The target is a YdhG-like domain-containing protein: MIKTDIHLDELTEKSELLKRLHEVVLSAHPKIEHRLFPIYIVYSLGEQTVALIYYKGKLVKEGGLYIGLHLNEPPKNKKFVSAADIKYLGITHGAHVKNVGQLTPQALDTIRAIGRI

The starting binder is a 116-residue nanobody: QVQLVESGGGLVRTGGSLRLSCAASGSILKHSIVKWYRQAPGLQREWIATIYNPGRISYASSVEGRFTGSRENEETVYLYLNNLEPEDTAVYYCEVFSLDTGRDYWGQGTQVTVSS

In silico complex, binder last:
């Protein structure tokens, strides 16, 4: 299996938003692991998928990224809406993120909630 | 007011060691992502290490095995520099991204000079 470090480094070097969002997800819990796929990154804590980031493909065709989260309770931040249409097991809510300025304190707290399983 | 200050730089011989500190007043380090960079005169800024919150640390290949990051309290992050070489000579900077404020903070840098 291809290790993701080389390819992910290239992606994050070209996108400060992806680099920051990736770092924020990893900061939610020290044991979060990730795997790189052709159009998204999947984050897991044990066997539980806790987040994903689409960086390519139809979901982000207008630019930016889509972040999906596993949340046990409805988020207070209204930008995170139901992700039922994504049809990805474990992912309950998500948001489109166009720039780092959209990572407000409330958005960051919402993302970090994935570590409180 | 939040202040971010690097310290611990100095002059050392090849093979020597230093401990750099990234210290902040206030709470910006409590929940943060801390990055270390360095810049030698006439060169582009080089990423060295990322110290996540909590626990995880990533290093550039140029320094892995020689440099070690540490988060020892809520007000200070350290970078231990071992087996220093003349090419490690640079101004070292920390950048703090606070997960509580959503903002980046930079210090003024600390000079490291490694002589042969």
């Amino acid at each position: 299996m291809i290790k993701t470090d080389i390819h992910l480094d290239e992606l994050t070097e070209k996108s400060e938003l992806l680099k920051r969002l990736h770092e924020v997800v990893l900061s939610a819990h020290p044991k979060i692991e990730h795997r790189l796929f052709p159009i998204y990154i999947v984050y897991s804590l044990g066997e539980q998928t806790v987040a994903l980031i689409y960086y390519k493909g139809k979901l982000v065709k207008e630019g930016g990224l889509y972040i999906g989260l596993h949340l046990n309770e409805p988020p207070k931040n209204k930008k995170f809406v139901s992700a039922a249409d994504i049809k990805y097991l474990g992912i309950t809510h998500g948001a489109h993120v166009k720039n780092v300025g959209q990572l407000t304190p409330q958005a960051l707290d919402t993302i970090r909630a994935i570590g409180r399983i | 007011q939040v202040q971010l200050v690097e310290s611990g730089g100095g002059l050392v011989r090849t093979g020597g060691s230093l401990r750099l500190s990234c210290a902040a007043s206030g709470s910006i380090l409590k929940h943060s992502i801390v990055k270390w960079y360095r810049q030698a005169p006439g060169l582009q800024r080089e990423w060295i290490a990322t110290i996540y919150n909590p626990g995880r640390i990533s290093y550039a290949s140029s320094v892995e095995g020689r440099f070690t990051g540490s988060r020892e309290n809520e007000e200070t992050v350290y970078l231990y520099l071992n087996n220093l070489e003349p090419e490690d000579t640079a101004v070292y900077y920390c950048e703090v991204f606070s997960l509580d404020t959503g903002r980046d903070y930079w210090g003024q840098g600390t000079q490291v000079t490694v002589s042969s």

The site combines helical target residues, including R20, E23, V24, L26, S27, L108 and R112, with a loop around target P30. The nanobody meets it with its three binding loops, CDR1, CDR2 and CDR3. All structures and binding outcomes here are computed predictions, and none comes from an assay. Each variant is compared with its parent, the best design so far, and residues belong to the binder unless marked as the target's.

P54 in CDR2 rests on target P30, and L99 in CDR3 on target V24 and R112. How does a variant with P54K and L99T compare with the parent in affinity? It is predicted to fall short. K54 still meets target P30, while T99 contacts target L108 and hydrogen-bonds to target R112. Giving up leucine's nonpolar contact with target V24 may cost something, but either mutation could be responsible.

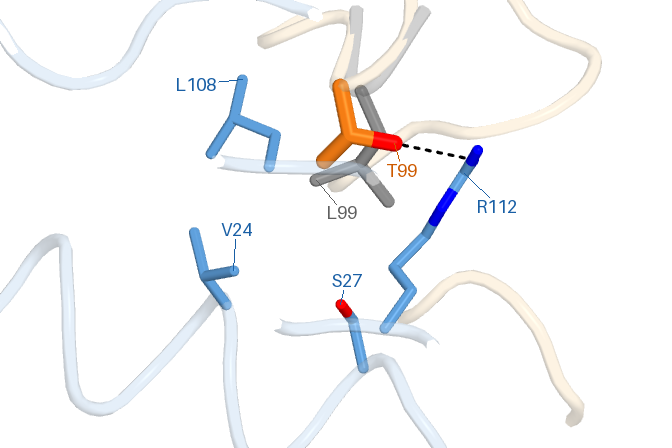
L99T, with the old side chain in gray, the new one in orange, and target V24, S27, L108 and R112 in blue. Here and below, any dashes link polar atoms that lie close in one sampled model; the text goes by what most predictions agree on, which may be fewer bonds.

F97 in CDR3 lies against target R20 and L108. Does F97P reduce binding? Yes, predicted binding drops sharply. The variant cannot be placed reliably on the target, so its contacts are unknown. Proline removes the aromatic ring and constrains the backbone, and either effect could unsettle CDR3.

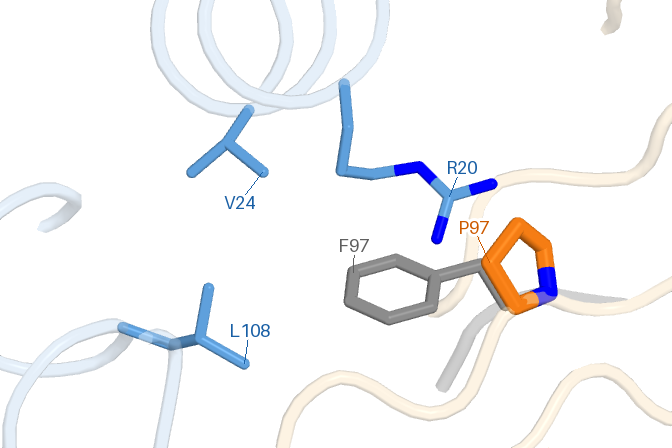
F97P laid onto the parent's pose, with target R20, V24 and L108.

R56 in CDR2 leans on target L26 and hydrogen-bonds to the backbone of target P30 and I32. What does R56Q do to binding? It greatly weakens predicted binding. Q56 contacts target P30 and keeps that hydrogen bond, but loses target I32 and L26. Y52 also leaves target L26, while N53 gains a backbone hydrogen bond with target S27. The losses may matter in this parent, though they need not mean that arginine itself is required.

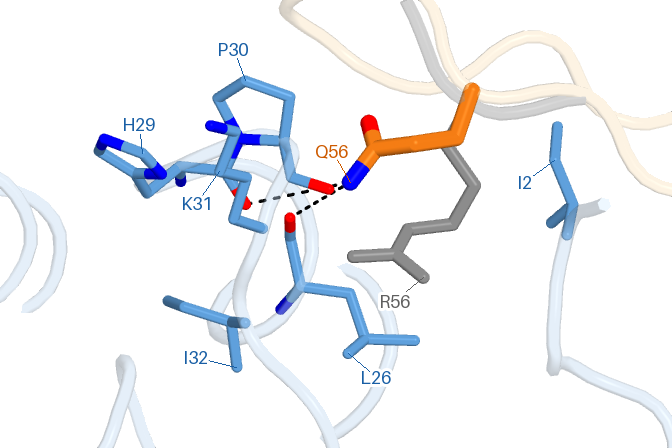
R56Q beside target L26, P30 and I32.

H31 in CDR1 sits against target R112, while S58 in CDR2 has no consistent contact. How would you characterise the outcome of H31N with S58E? Predicted binding improves, and both mutations pass into the parent. N31 hydrogen-bonds to target R112, and E58 grazes target L26. An amide oxygen is a good acceptor for arginine, which may help, but neither mutation is tested alone.

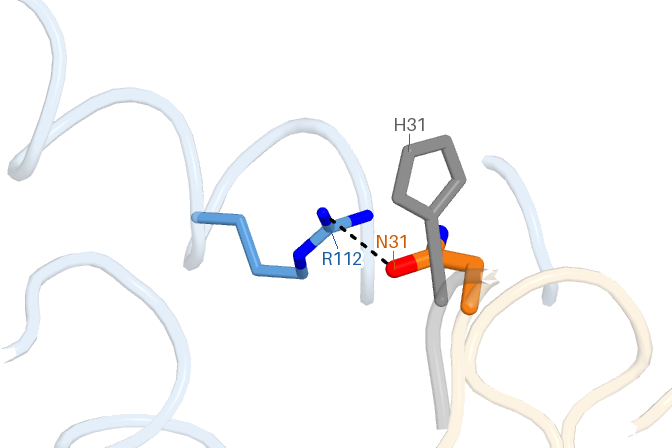
H31N beside target R112.

In CDR3, S98 brushes target L108 and L99 rests on target R112. How does the variant with S98Y and L99P compare with the parent? Its computed affinity falls far short. No dependable bound arrangement emerges. Proline may distort the loop, or the bulky tyrosine may crowd it, and the pair leaves both possibilities open.

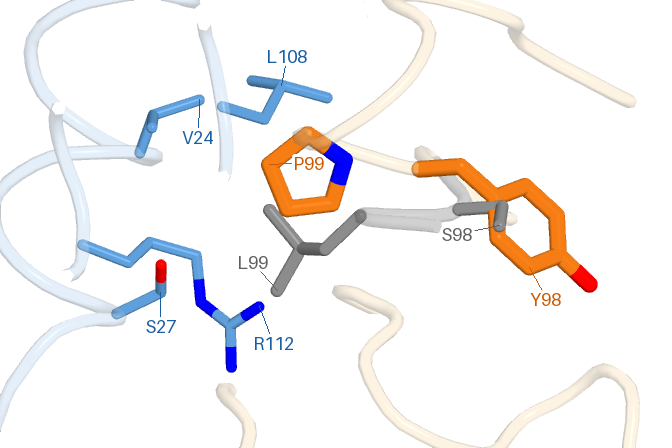
S98Y and L99P laid onto the parent's pose, with target V24, S27, L108 and R112.

P54 contacts only target P30. Does P54F reduce binding? No, it increases predicted binding, and the mutation is carried forward. F54 spreads over target S27, A28, H29 and P30, where helix gives way to loop. N53 and L99 now contact target S27, with N53 hydrogen-bonding to its backbone, although N31 loses its bond to target R112. The broad ring probably covers surface that proline cannot reach and helps settle its neighbours.

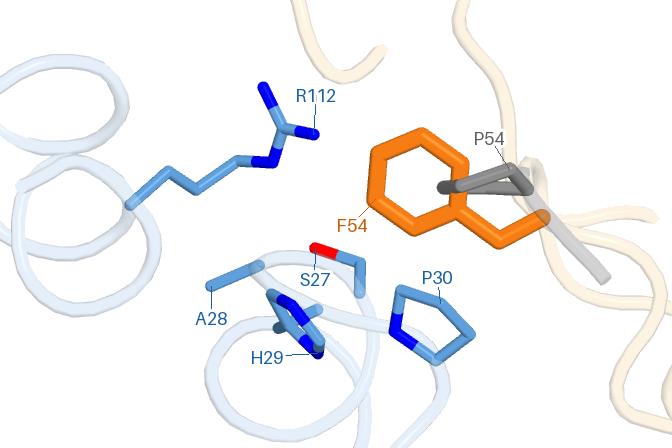
P54F with target S27, A28, H29 and P30.

T101 in CDR3 only skims target L103, P105 and L108. What does T101L do to binding? Nothing notable: predicted binding holds steady, and the parent is kept. L101 merely brushes target P105, so this position seems too peripheral for a larger nonpolar side chain to pay off.

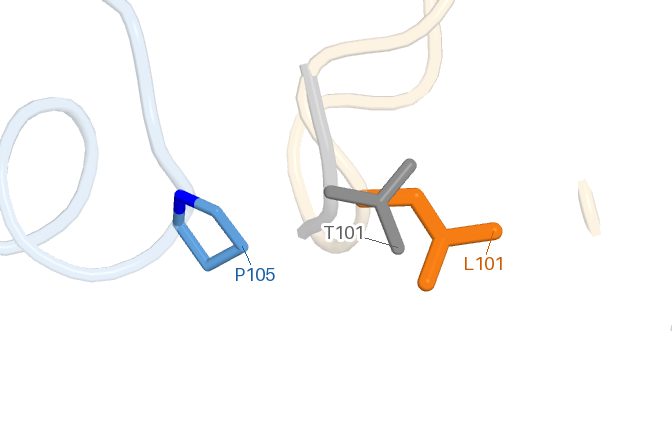
T101L near target P105.

In the current parent, F97 lies against target R20, V24 and L108. How would you characterise the outcome of F97I? Modelled binding is impaired. I97 keeps target R20 but loses the two nonpolar partners. A close approach of like charges between K35 and target R20 also disappears, without making up the loss. Hydrophobicity alone seems insufficient here without the ring's reach and shape.

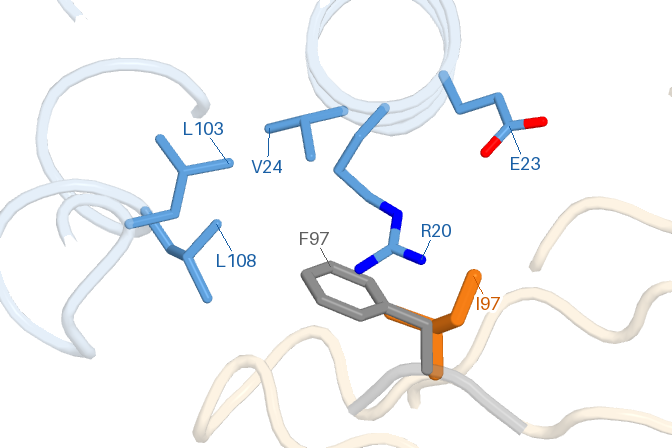
F97I with target R20, V24 and L108.

N31 now grazes target R112, and F54 covers target S27 through P30. How does the variant with N31Q and F54W compare with the parent? It matches it closely in predicted affinity and is not adopted. Q31 hydrogen-bonds to target R112. W54 bonds to the backbone of target L26 and S27 and covers the same stretch except target A28. Meanwhile R56 loses target L26 and its bond to target P30, so gains and losses may cancel.

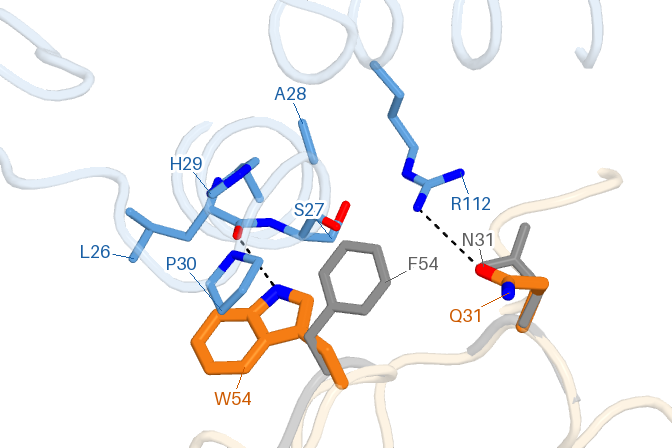
F54W and N31Q with target L26 through P30 and R112.

D100 in CDR3 lightly touches target P105 and L108. Does D100S reduce binding? No, computed binding holds, and the parent stays. S100 just brushes target P105. The salt bridge that D100 makes with target R112 in the starting design is already absent in this parent, which may explain why the charge is dispensable.

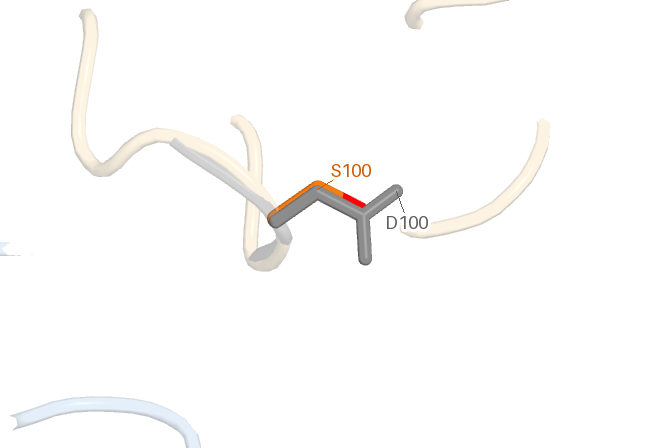
D100S, with no target residue near enough to be drawn.

I33 in CDR1 rests on target E23, and L99 on target S27 and R112. What do I33R and L99D together do to binding? They severely weaken it in the prediction. The complex has no trustworthy geometry from which to read contacts. Although each new charge is opposite to a nearby target charge, charged groups are costly to take out of water unless they pair precisely, and that may be the problem at either position.

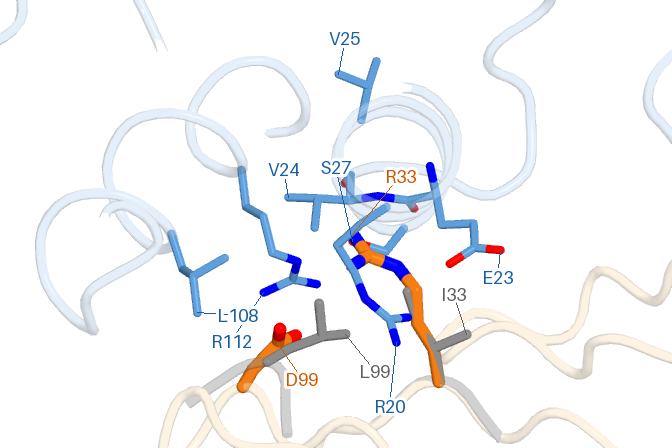
I33R and L99D laid onto the parent's pose, with target E23, V24, S27 and R112.

F97 meets target R20, V24 and L108, while L99 meets target S27 and R112. How would you characterise the outcome of F97L with L99I? Predicted binding is heavily impaired. I99 keeps the same partners, whereas L97 retains only target R20, and K35 no longer sits close to that arginine. The contacts point toward the missing ring, though the branching of I99 could also contribute.

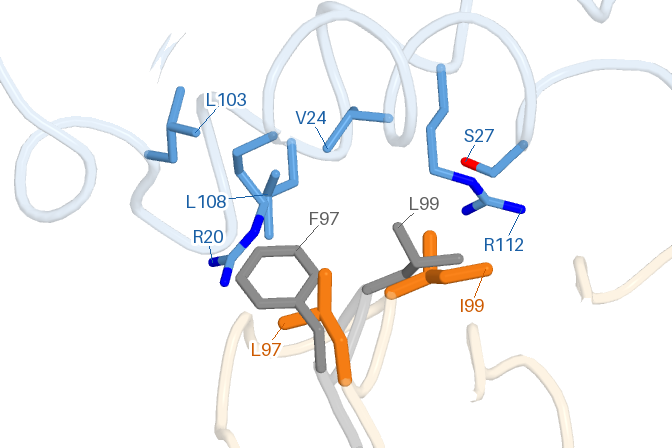
F97L and L99I with target R20, V24, S27, L108 and R112.

N31 skims target R112, and F97 spans target R20, V24 and L108. How does the variant with N31E and F97D compare with the parent? It falls far short in modelled affinity. E31 still only skims its partner, while D97 keeps target R20 but brings negative charge near target E23. The binder shifts: W47 reaches target K19 and T50 bonds to target E23, but F54 leaves target A28 and E95 loses its salt bridge to target R20. An acid probably suits the partly nonpolar patch under position 97 poorly, though its effect is not isolated.

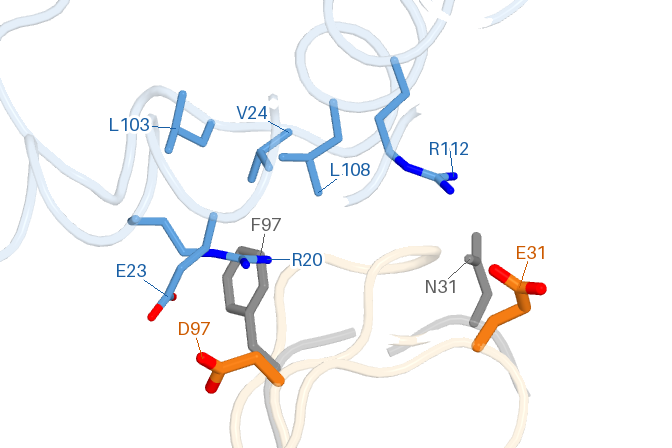
F97D and N31E with target R20, E23, V24, L108 and R112.

N53 in CDR2 nestles against target S27 and hydrogen-bonds to its backbone. Does N53Y reduce binding? Yes, it is predicted to. Y53 makes only glancing contact with target S27 and R112, and L99 also loses target S27. The small amide appears to fit a spot where the much longer tyrosine cannot reproduce the bond.

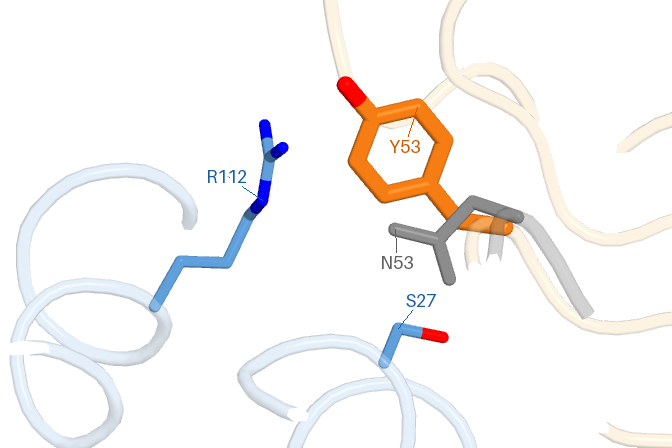
N53Y with target S27 and R112.

E58 grazes target L26, and F97 sits on target R20, V24 and L108. What do E58F and F97L do to binding? They greatly weaken computed binding. F58 finds no lasting contact, and L97 again holds only target R20. The binder shifts, with R56 leaving target L26. This fits a need for the ring at 97, although E58F may share the blame.

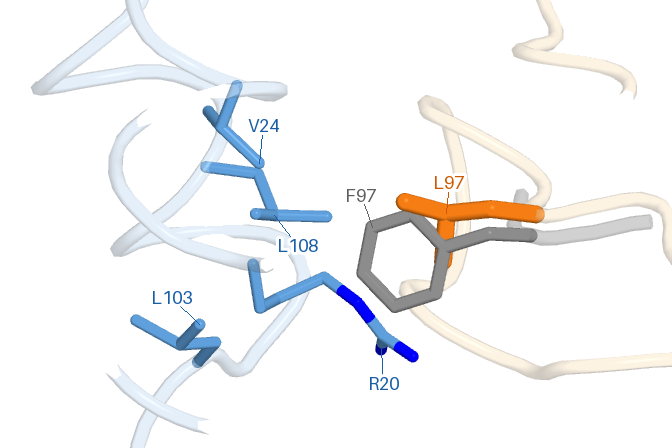
F97L with target R20, V24, L103 and L108.

R56 bonds to the backbone of target P30 and I32 and rests on target L26, which E58 brushes. How would you characterise the outcome of R56E with E58Y? Predicted binding is impaired. E56 touches target P30 but cannot donate hydrogen bonds from its charged side chain, and Y58 reaches target M1 and I2. The charge reversal may be unfavorable, but the two mutations cannot be separated.

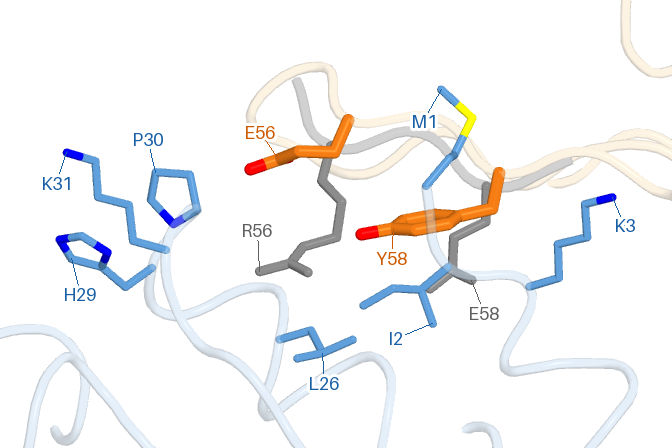
R56E and E58Y with target M1, I2, L26 and P30.

The parent retains R56, with its contacts to target L26, P30 and I32. How does the R56F variant compare in affinity? It is expected to fall short. F56 makes no persistent contact with the target. A nonpolar ring seems a poor match for the polar backbone along this edge of the site.

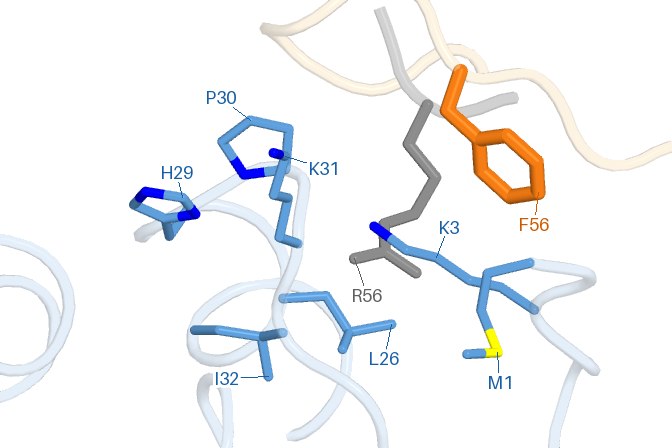
R56F with target L26, H29, P30 and I32.

Does R56N, replacing that same link to target L26, P30 and I32, reduce binding? No, predicted binding holds, and the parent is retained. N56 only brushes target P30, so the contacts do not explain why it fares better than the other replacements. Glutamine is tested in an earlier parent, which limits that comparison, but arginine's hydrogen bonds cannot be called essential.

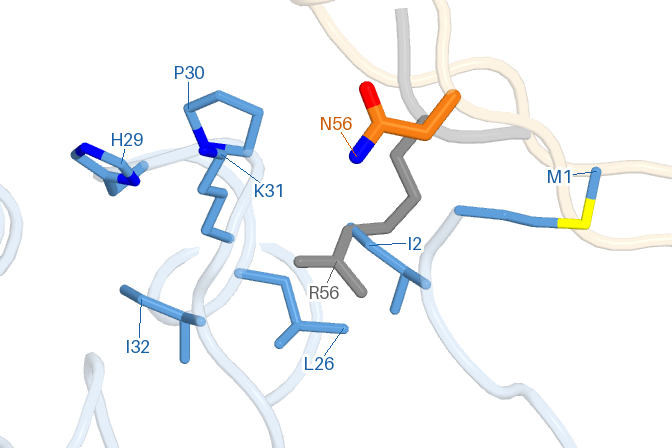
R56N with target L26, H29, P30 and I32.

The best design overall carries H31N, S58E and P54F, and is predicted to bind far better than the start, with a confidently modelled interface: QVQLVESGGGLVRTGGSLRLSCAASGSILKNSIVKWYRQAPGLQREWIATIYNFGRIEYASSVEGRFTGSRENEETVYLYLNNLEPEDTAVYYCEVFSLDTGRDYWGQGTQVTVSS

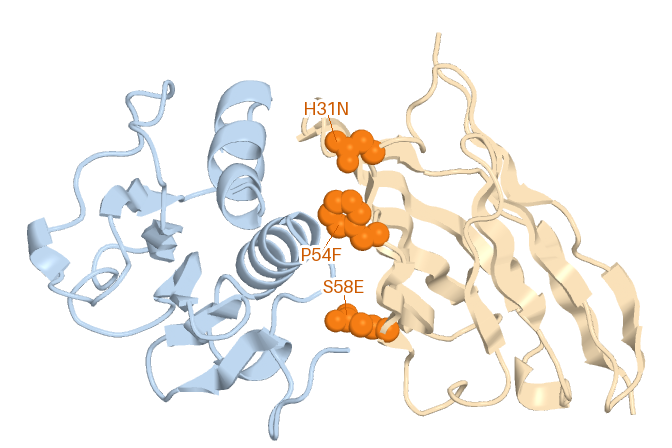
The whole final complex, with the target in pale blue, the binder in pale orange and the side chains changed by H31N, P54F and S58E as orange spheres.

The predictions favor aromatic rings at two places: F97 against target R20, V24 and L108, and F54 across target S27 to P30. Every variant that replaces F97 loses ground, even with another hydrophobic residue, whereas tryptophan at 54 is tolerated alongside N31Q. They also favor the small amide N53 over tyrosine at target S27. R56 ties into the backbone of the target loop, though asparagine serves about as well. N31 and E58 are favored as a pair, while the mutations at 100 and 101 make little difference.

The modelled interface also includes Y52 on target E23 and L26, and salt bridges from K35 to target E23 and from E95 and D104 to target R20, none of them tested by mutation. Nonpolar I33 and L99 look worth keeping, though they are changed only in double mutants. The predictions argue against proline at 97, glutamine or phenylalanine at 56, and, less certainly, glutamate at 56, proline at 99 and charges in place of the nonpolar side chains at 33, 97 and 99.